The target is a solute-binding protein family 3/N-terminal domain-containing protein from Gammaproteobacteria.

Target sequence: MILIAGCLRFITQTDQLAYIRKRGCLRIGTPGDYHSLSYFDGDMFSGYDIDIASYLAEQLGVKVEWVLTERQALVSGLYSGQFDIAMGGIPRSVSGQYDVEQTQGYLTFRHVLMVTADNQPRFGRFEQINRPEVKIGVHVGQIYQTLAEQHFPAATIVPFENYLNMPLAVYAGQIDVMMTETPSAQFYQMTESPLIAIRELAQSGPHQFSYLLPLGQQRLLNMVNLILDDIKLKGIERQLMVKHGLHQPFELNAPDSRSV

Starting nanobody, numbered sequentially along the chain: EVQLLESGGGEVQPGGSLRLSCAASGFTFRNSSSSWYRQAPGKQREWVSVIKIDGGTRYAESVKGRFTISRDNAKNTLYLQMSSLRAEDTAVYYCVRLYLYTVGGTEEFDVYWGQGTLVTVKP

Nothing here was measured at the bench: the structures and outcomes are all computed predictions.

## Candidate 1: L100→S

The L100→S variant was set against the starting design, the first baseline, and its predicted binding was superior. Leucine at this CDR3 position had only grazed target K135 and Q174, and serine kept a faint contact with Q174.

Elsewhere, binder S33 gained a hydrogen bond to target Q174, while binder L98 and F109 lost contact with target L168 and A169, respectively. A smaller side chain may have let the loops settle differently around Q174. The edit was carried forward.

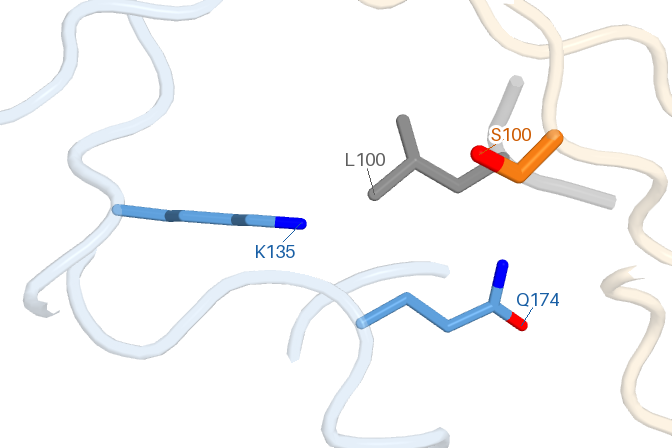
L100→S beside target K135 and Q174, with the old side chain in gray, the new one in orange and target residues in blue. Throughout, dashed lines are the polar contacts of just the one model drawn; some don't hold up in repeat predictions, and the text doesn't count them.

## Candidate 2: I53→H

The modelled interaction of the I53→H variant lost a great deal of strength against the baseline. In CDR2, isoleucine had rested against target Q174. Histidine found no lasting partner, and neighbouring binder K52 lost its contact with target A172. A flat, polar ring was probably a poor substitute for the branched hydrocarbon that had fitted there.

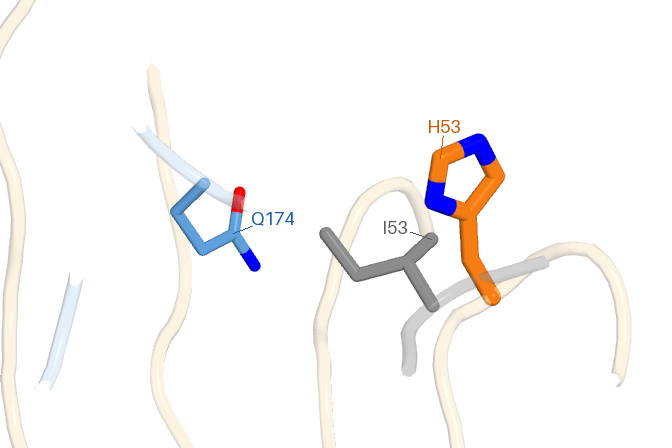
I53→H next to target Q174.

## Candidate 3: V50→S

Relative to the baseline, V50→S made the predicted interaction stronger. Valine in CDR2 had leaned on target A172, whereas serine formed a hydrogen bond to the backbone of target Y171. That suggests a polar backbone group was within reach, which a hydroxyl could satisfy and valine could not.

Binder S33 and the backbone of L98 also gained contacts with target Q174, and binder E46 met target E192, although binder W47 and K52 came away from target P194 and A172. S50 joined S100 in the baseline.

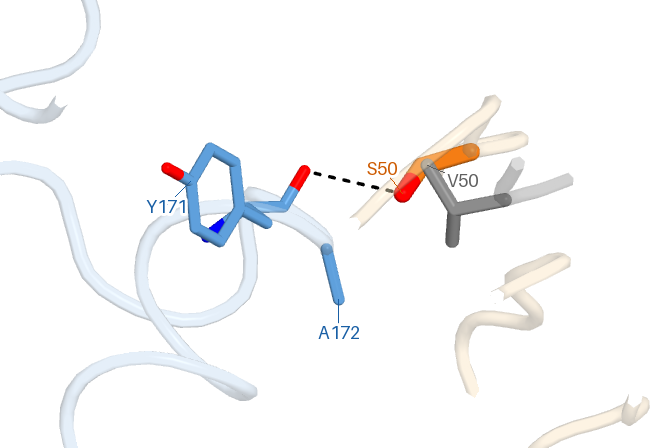
V50→S with target Y171 and A172.

## Candidate 4: S33→E

Compared with the baseline, the S33→E variant was far inferior in predicted binding. The CDR1 serine had sat against target Q174 and hydrogen-bonded to it. With glutamate, the nanobody could not be placed reliably, so its new contacts are unknown. A longer, charged side chain may simply not fit where a small hydroxyl already reaches the target.

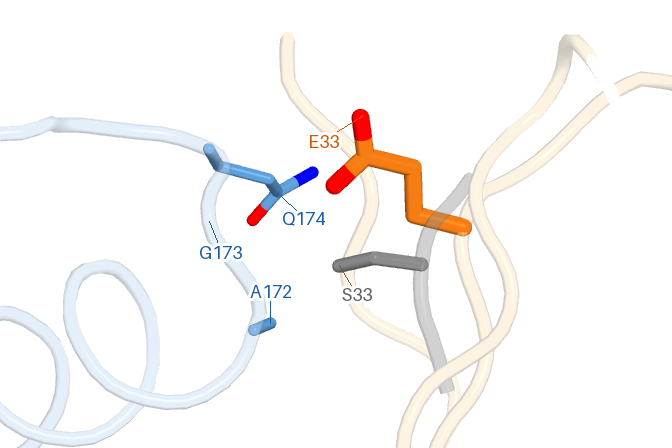
S33→E near target A172, G173 and Q174.

## Candidate 5: S100→H

With S100→H, the computed interaction fell well below the strength of the baseline. Histidine brushed target K135 and Q174, much as the original leucine had. In the binder framework, Q44 gained a hydrogen bond to target H35 and W47 returned to target P194, while E46 lost its packing with target E192.

These contacts do not explain so large a drop. Still, both bulkier residues at position 100 fared worse than serine, which points to a preference for a small side chain.

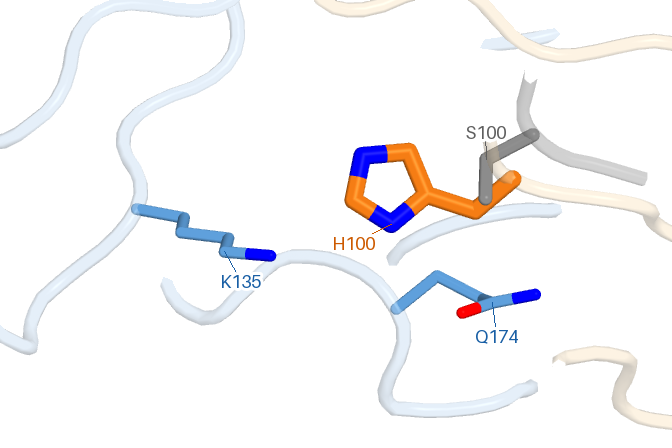
S100→H beside target K135 and Q174.

## Candidate 6: S35→V + L98→N

Together, S35→V + L98→N made the predicted interaction much weaker than the baseline's. In CDR1, S35 had made only glancing contact with target A172. In CDR3, L98 had nestled against target A169 and Q174, with a backbone hydrogen bond to the latter.

The variant had no dependable binding geometry. Putting a polar amide in place of leucine could have spoiled the packing, but valine could also have crowded position 35, and the effects cannot be separated.

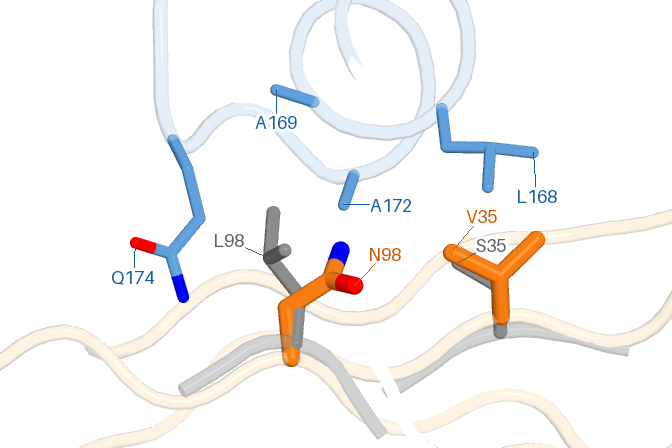
S35→V + L98→N laid onto the earlier design's pose, with target L168, A169, A172 and Q174.

## Candidate 7: R58→Y + F109→Y

Set against the baseline, the R58→Y + F109→Y variant showed greatly inferior modelled binding. R58 in CDR2 had formed a salt bridge with target D118 and hydrogen bonds to target T116 and the backbone of V170 and Y171. F109 in CDR3 had lain among target V158, F160, Q174 and I175, a largely hydrophobic patch.

No trustworthy complex emerged. Tyrosine lacks arginine's charge, and at position 109 it brings a hydroxyl to a greasy surface, so either edit might have hurt.

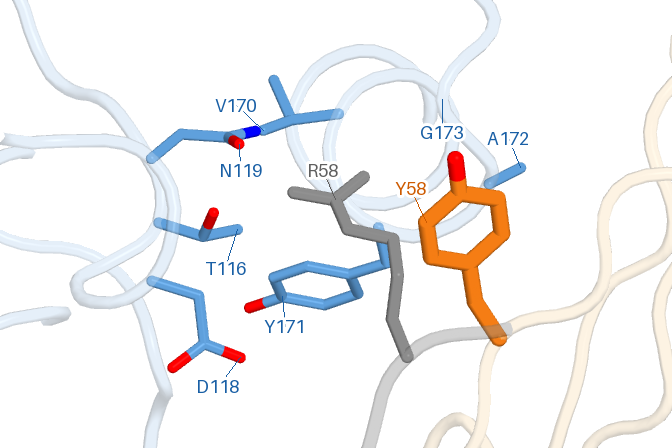
R58→Y among target residues including T116, D118, V170 and Y171.

## Candidate 8: R58→N

The predicted interaction of the R58→N variant lost much of the baseline's strength, and its position on the target became uncertain. Asparagine can make hydrogen bonds, but it is short and neutral. It presumably could not span target T116, D118 and the backbone around Y171 as arginine had, so polarity alone seems insufficient here.

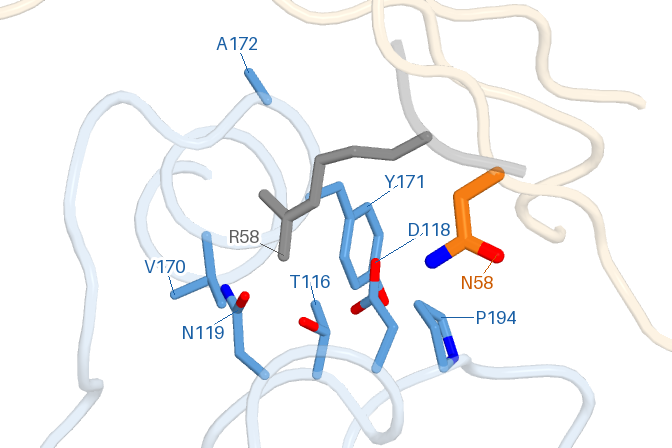
R58→N with nearby target residues, including T116, D118, V170 and Y171.

## Candidate 9: S33→A + S50→V

Relative to the baseline, S33→A + S50→V weakened the computed interaction. Alanine gave up the hydrogen bond to target Q174 and only skimmed that residue and A172. Valine traded the bond to the target Y171 backbone for its old contact with A172, and binder R58 lost its bond to the target V170 backbone.

Removing the hydroxyls plausibly loosened this polar network. Because valine at position 50 had already proved less favorable, the cost of alanine itself remains unclear.

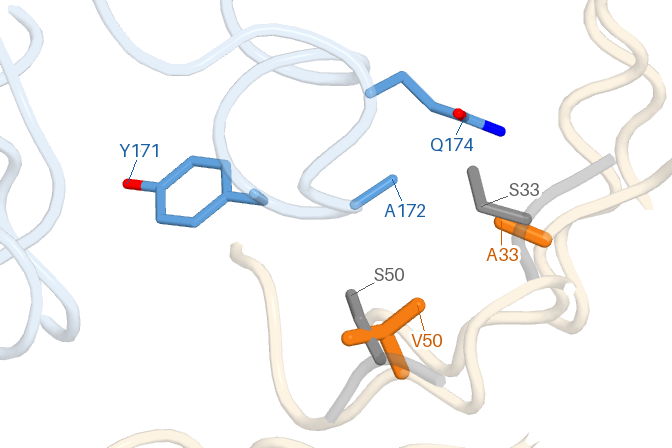
S33→A + S50→V alongside target Y171, A172 and Q174.

## Candidate 10: E107→K

The E107→K variant was weighed against the baseline, and its expected binding was far poorer. Glutamate in CDR3 had formed a salt bridge with target K135. Lysine reached target V158 but put a positive charge close to K135, and turning attraction into repulsion is the likeliest cause of the decline. Binder Q44 and L98 also lost packing against target F187 and Q174, respectively.

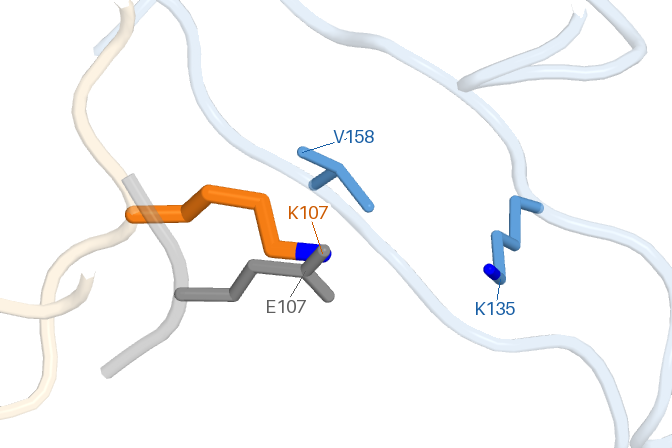
E107→K near target K135 and V158.

## Candidate 11: R58→L

The R58→L variant's modelled interaction dropped sharply in strength from the baseline. Leucine made only light contact with target T116, D118 and P194, with none of arginine's polar bonds, and the nanobody shifted on the target.

In the new arrangement, binder K52 took over the salt bridge to target D118 and binder W47 met target P194. Binder S100 hydrogen-bonded to target Q174 as S33 let go of it. These replacements apparently could not make up for the arginine.

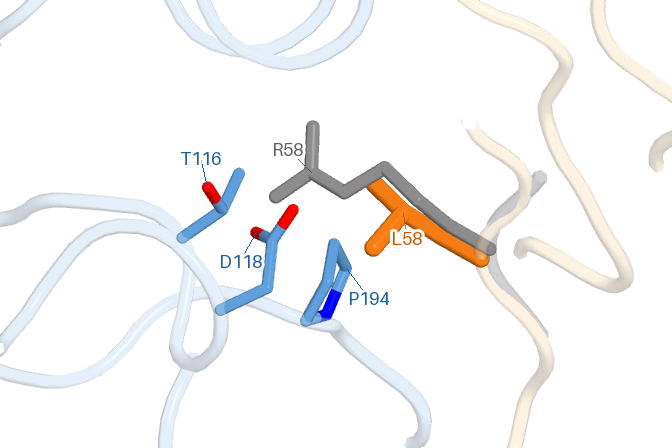
R58→L with target T116, D118 and P194, the old binder laid onto the new pose.

## Candidate 12: S33→Y

Against the baseline, S33→Y made the predicted interaction far weaker. The variant found no convincing placement, leaving nothing to compare with serine's hydrogen bond to target Q174. Tyrosine has a hydroxyl too, but carries it at the far end of a large ring. Together with the glutamate result, this suggests that room at position 33 is limited.

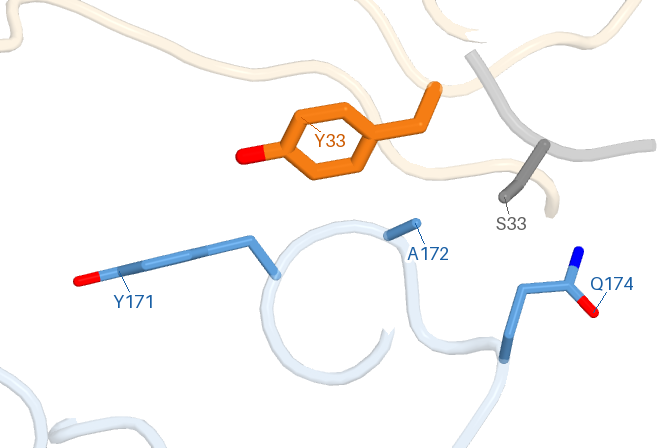
S33→Y beside target Y171, A172 and Q174.

## Candidate 13: K52→L

When the K52→L variant was compared with the baseline, its computed binding was much worse. This CDR2 lysine had lain against target G173, and with leucine the complex could not be modelled with confidence. That modest contact does not readily account for the loss, though lysine's charge or its slender, flexible shape may matter.

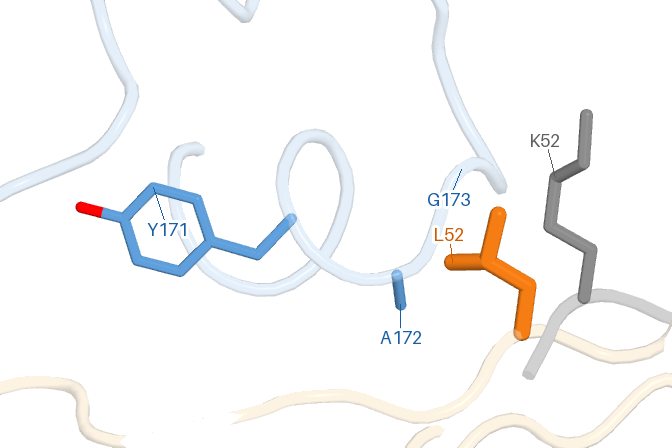
K52→L next to target Y171, A172 and G173.

## Candidate 14: R58→Y

With R58→Y alone, the predicted interaction lost strength heavily against the baseline. As in candidate 7, there was no reliable bound arrangement. A rigid, neutral ring probably cannot reproduce arginine's links to target T116, D118 and the nearby helix backbone. This edit was therefore enough to cause a large loss, leaving the effect of F109→Y unknown.

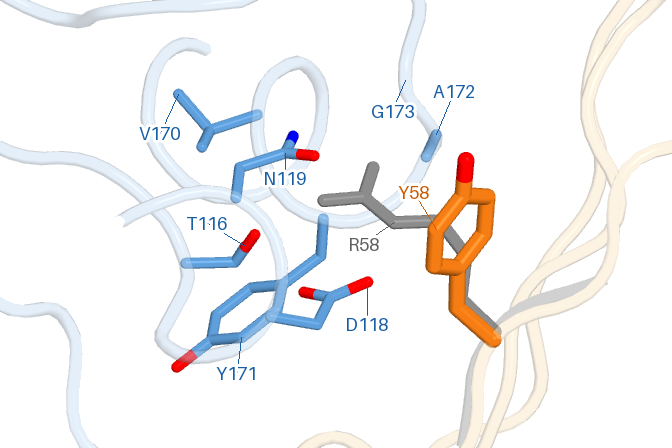
R58→Y laid onto the earlier design's pose, near target T116, D118, V170 and Y171.

## Candidate 15: R58→K + F109→Y

Relative to the baseline, R58→K + F109→Y left the modelled interaction much weaker, with a structure too uncertain to read contacts from. Lysine retains a positive charge for target D118, but lacks the broad guanidinium group that lets arginine donate hydrogen bonds in several directions. That would fit the other results at position 58, although the tyrosine at 109 may share the blame.

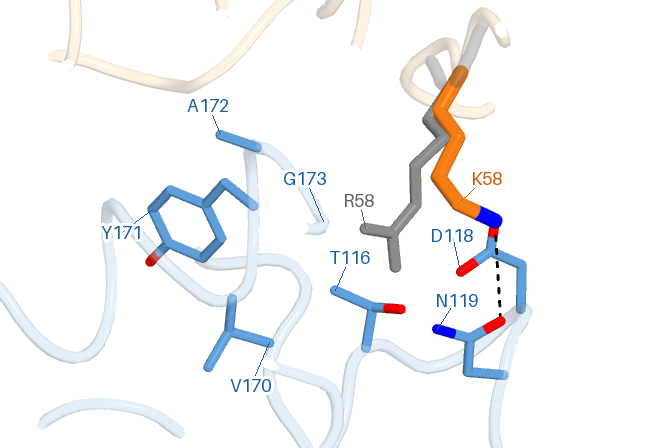
R58→K among target residues including T116, D118, V170 and Y171.

## Candidate 16: S32→H + L98→D

Held up against the baseline, the S32→H + L98→D variant was far inferior in predicted binding. S32 in CDR1 had been at the edge of contact with target Q174, while L98 had fitted against target A169 and Q174.

How this variant would sit was unresolved. Burying aspartate's charge against a nonpolar surface is likely to be costly, and both candidates that made position 98 polar fared badly. Neither changed it alone, however, so histidine may have contributed here.

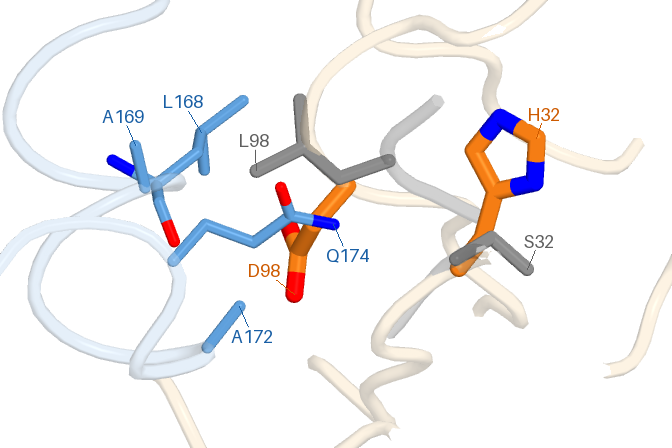
S32→H + L98→D laid onto the earlier design's pose, with target L168, A169, A172 and Q174.

## Candidate 17: E108→K + V111→S

The predicted interaction of the E108→K + V111→S variant gained strength over the baseline. Both edits lie in CDR3. Glutamate 108 had lacked a stable partner, whereas lysine formed a salt bridge with target E161. Valine 111 had rested on target N165 and L168, and serine instead hydrogen-bonded to N165.

Binder R45 also gained a hydrogen bond to the target D41 backbone, and binder W47 and K52 regained target P194 and A172. A like-charge approach between binder E46 and target E192 disappeared, while target Q174 lost its packing with binder S33 and its bond to the L98 backbone. Both new side chains plausibly helped, but neither was tried alone. The pair was kept.

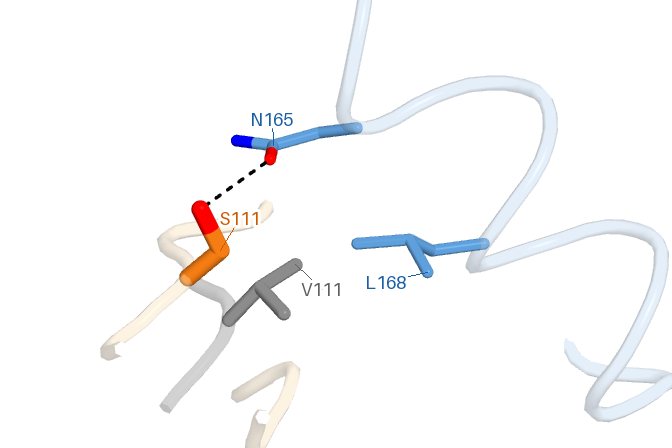
V111→S with target N165 and L168.

## The best design

Candidate 17 was the best overall, carrying V50→S + L100→S + E108→K + V111→S. Its predicted binding was far better than that of the starting design, and its interface was modelled with confidence.

Final sequence: EVQLLESGGGEVQPGGSLRLSCAASGFTFRNSSSSWYRQAPGKQREWVSSIKIDGGTRYAESVKGRFTISRDNAKNTLYLQMSSLRAEDTAVYYCVRLYSYTVGGTEKFDSYWGQGTLVTVKP

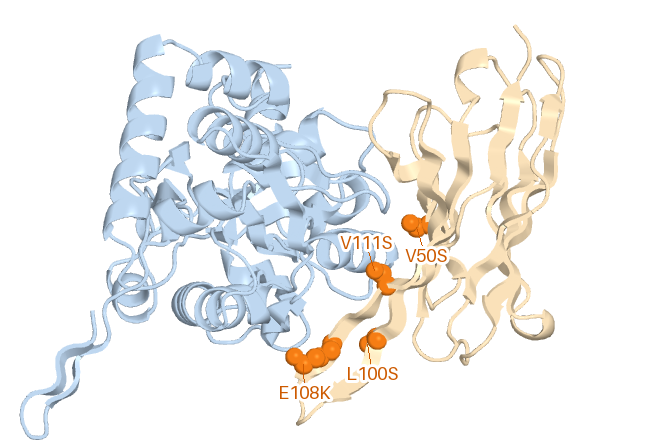
The final complex, with the target in pale blue, the binder in pale orange and side chains that differ from the start as orange spheres.

## What this target wants from a binder

The predictions favor arginine at binder position 58, where it ties together target T116, D118 and the Y171 backbone. They also favor matched charges in CDR3: a negative residue at 107 facing target K135, and probably a positive one at 108 facing target E161, though that was tested only alongside serine at 111.

Around these, the best model keeps hydrophobic side chains on the target surface. Binder F109 covers the patch around target V158, F160 and I175, binder L98 lies against target L168 and A169, and binder I53 meets target Q174. Framework Y37 and W47 add aromatic contacts. Of these, only I53 was edited on its own.

Close to the target stretch from N165 to Q174, the predictions favor small polar residues, with serine at binder positions 33, 50, 100 and, less certainly, 111. They argue against bulky side chains at 33 or 100, histidine at 53, leucine in place of K52, a positive charge at 107 and probably polar residues at 98. Most consistently, they argue against giving up R58.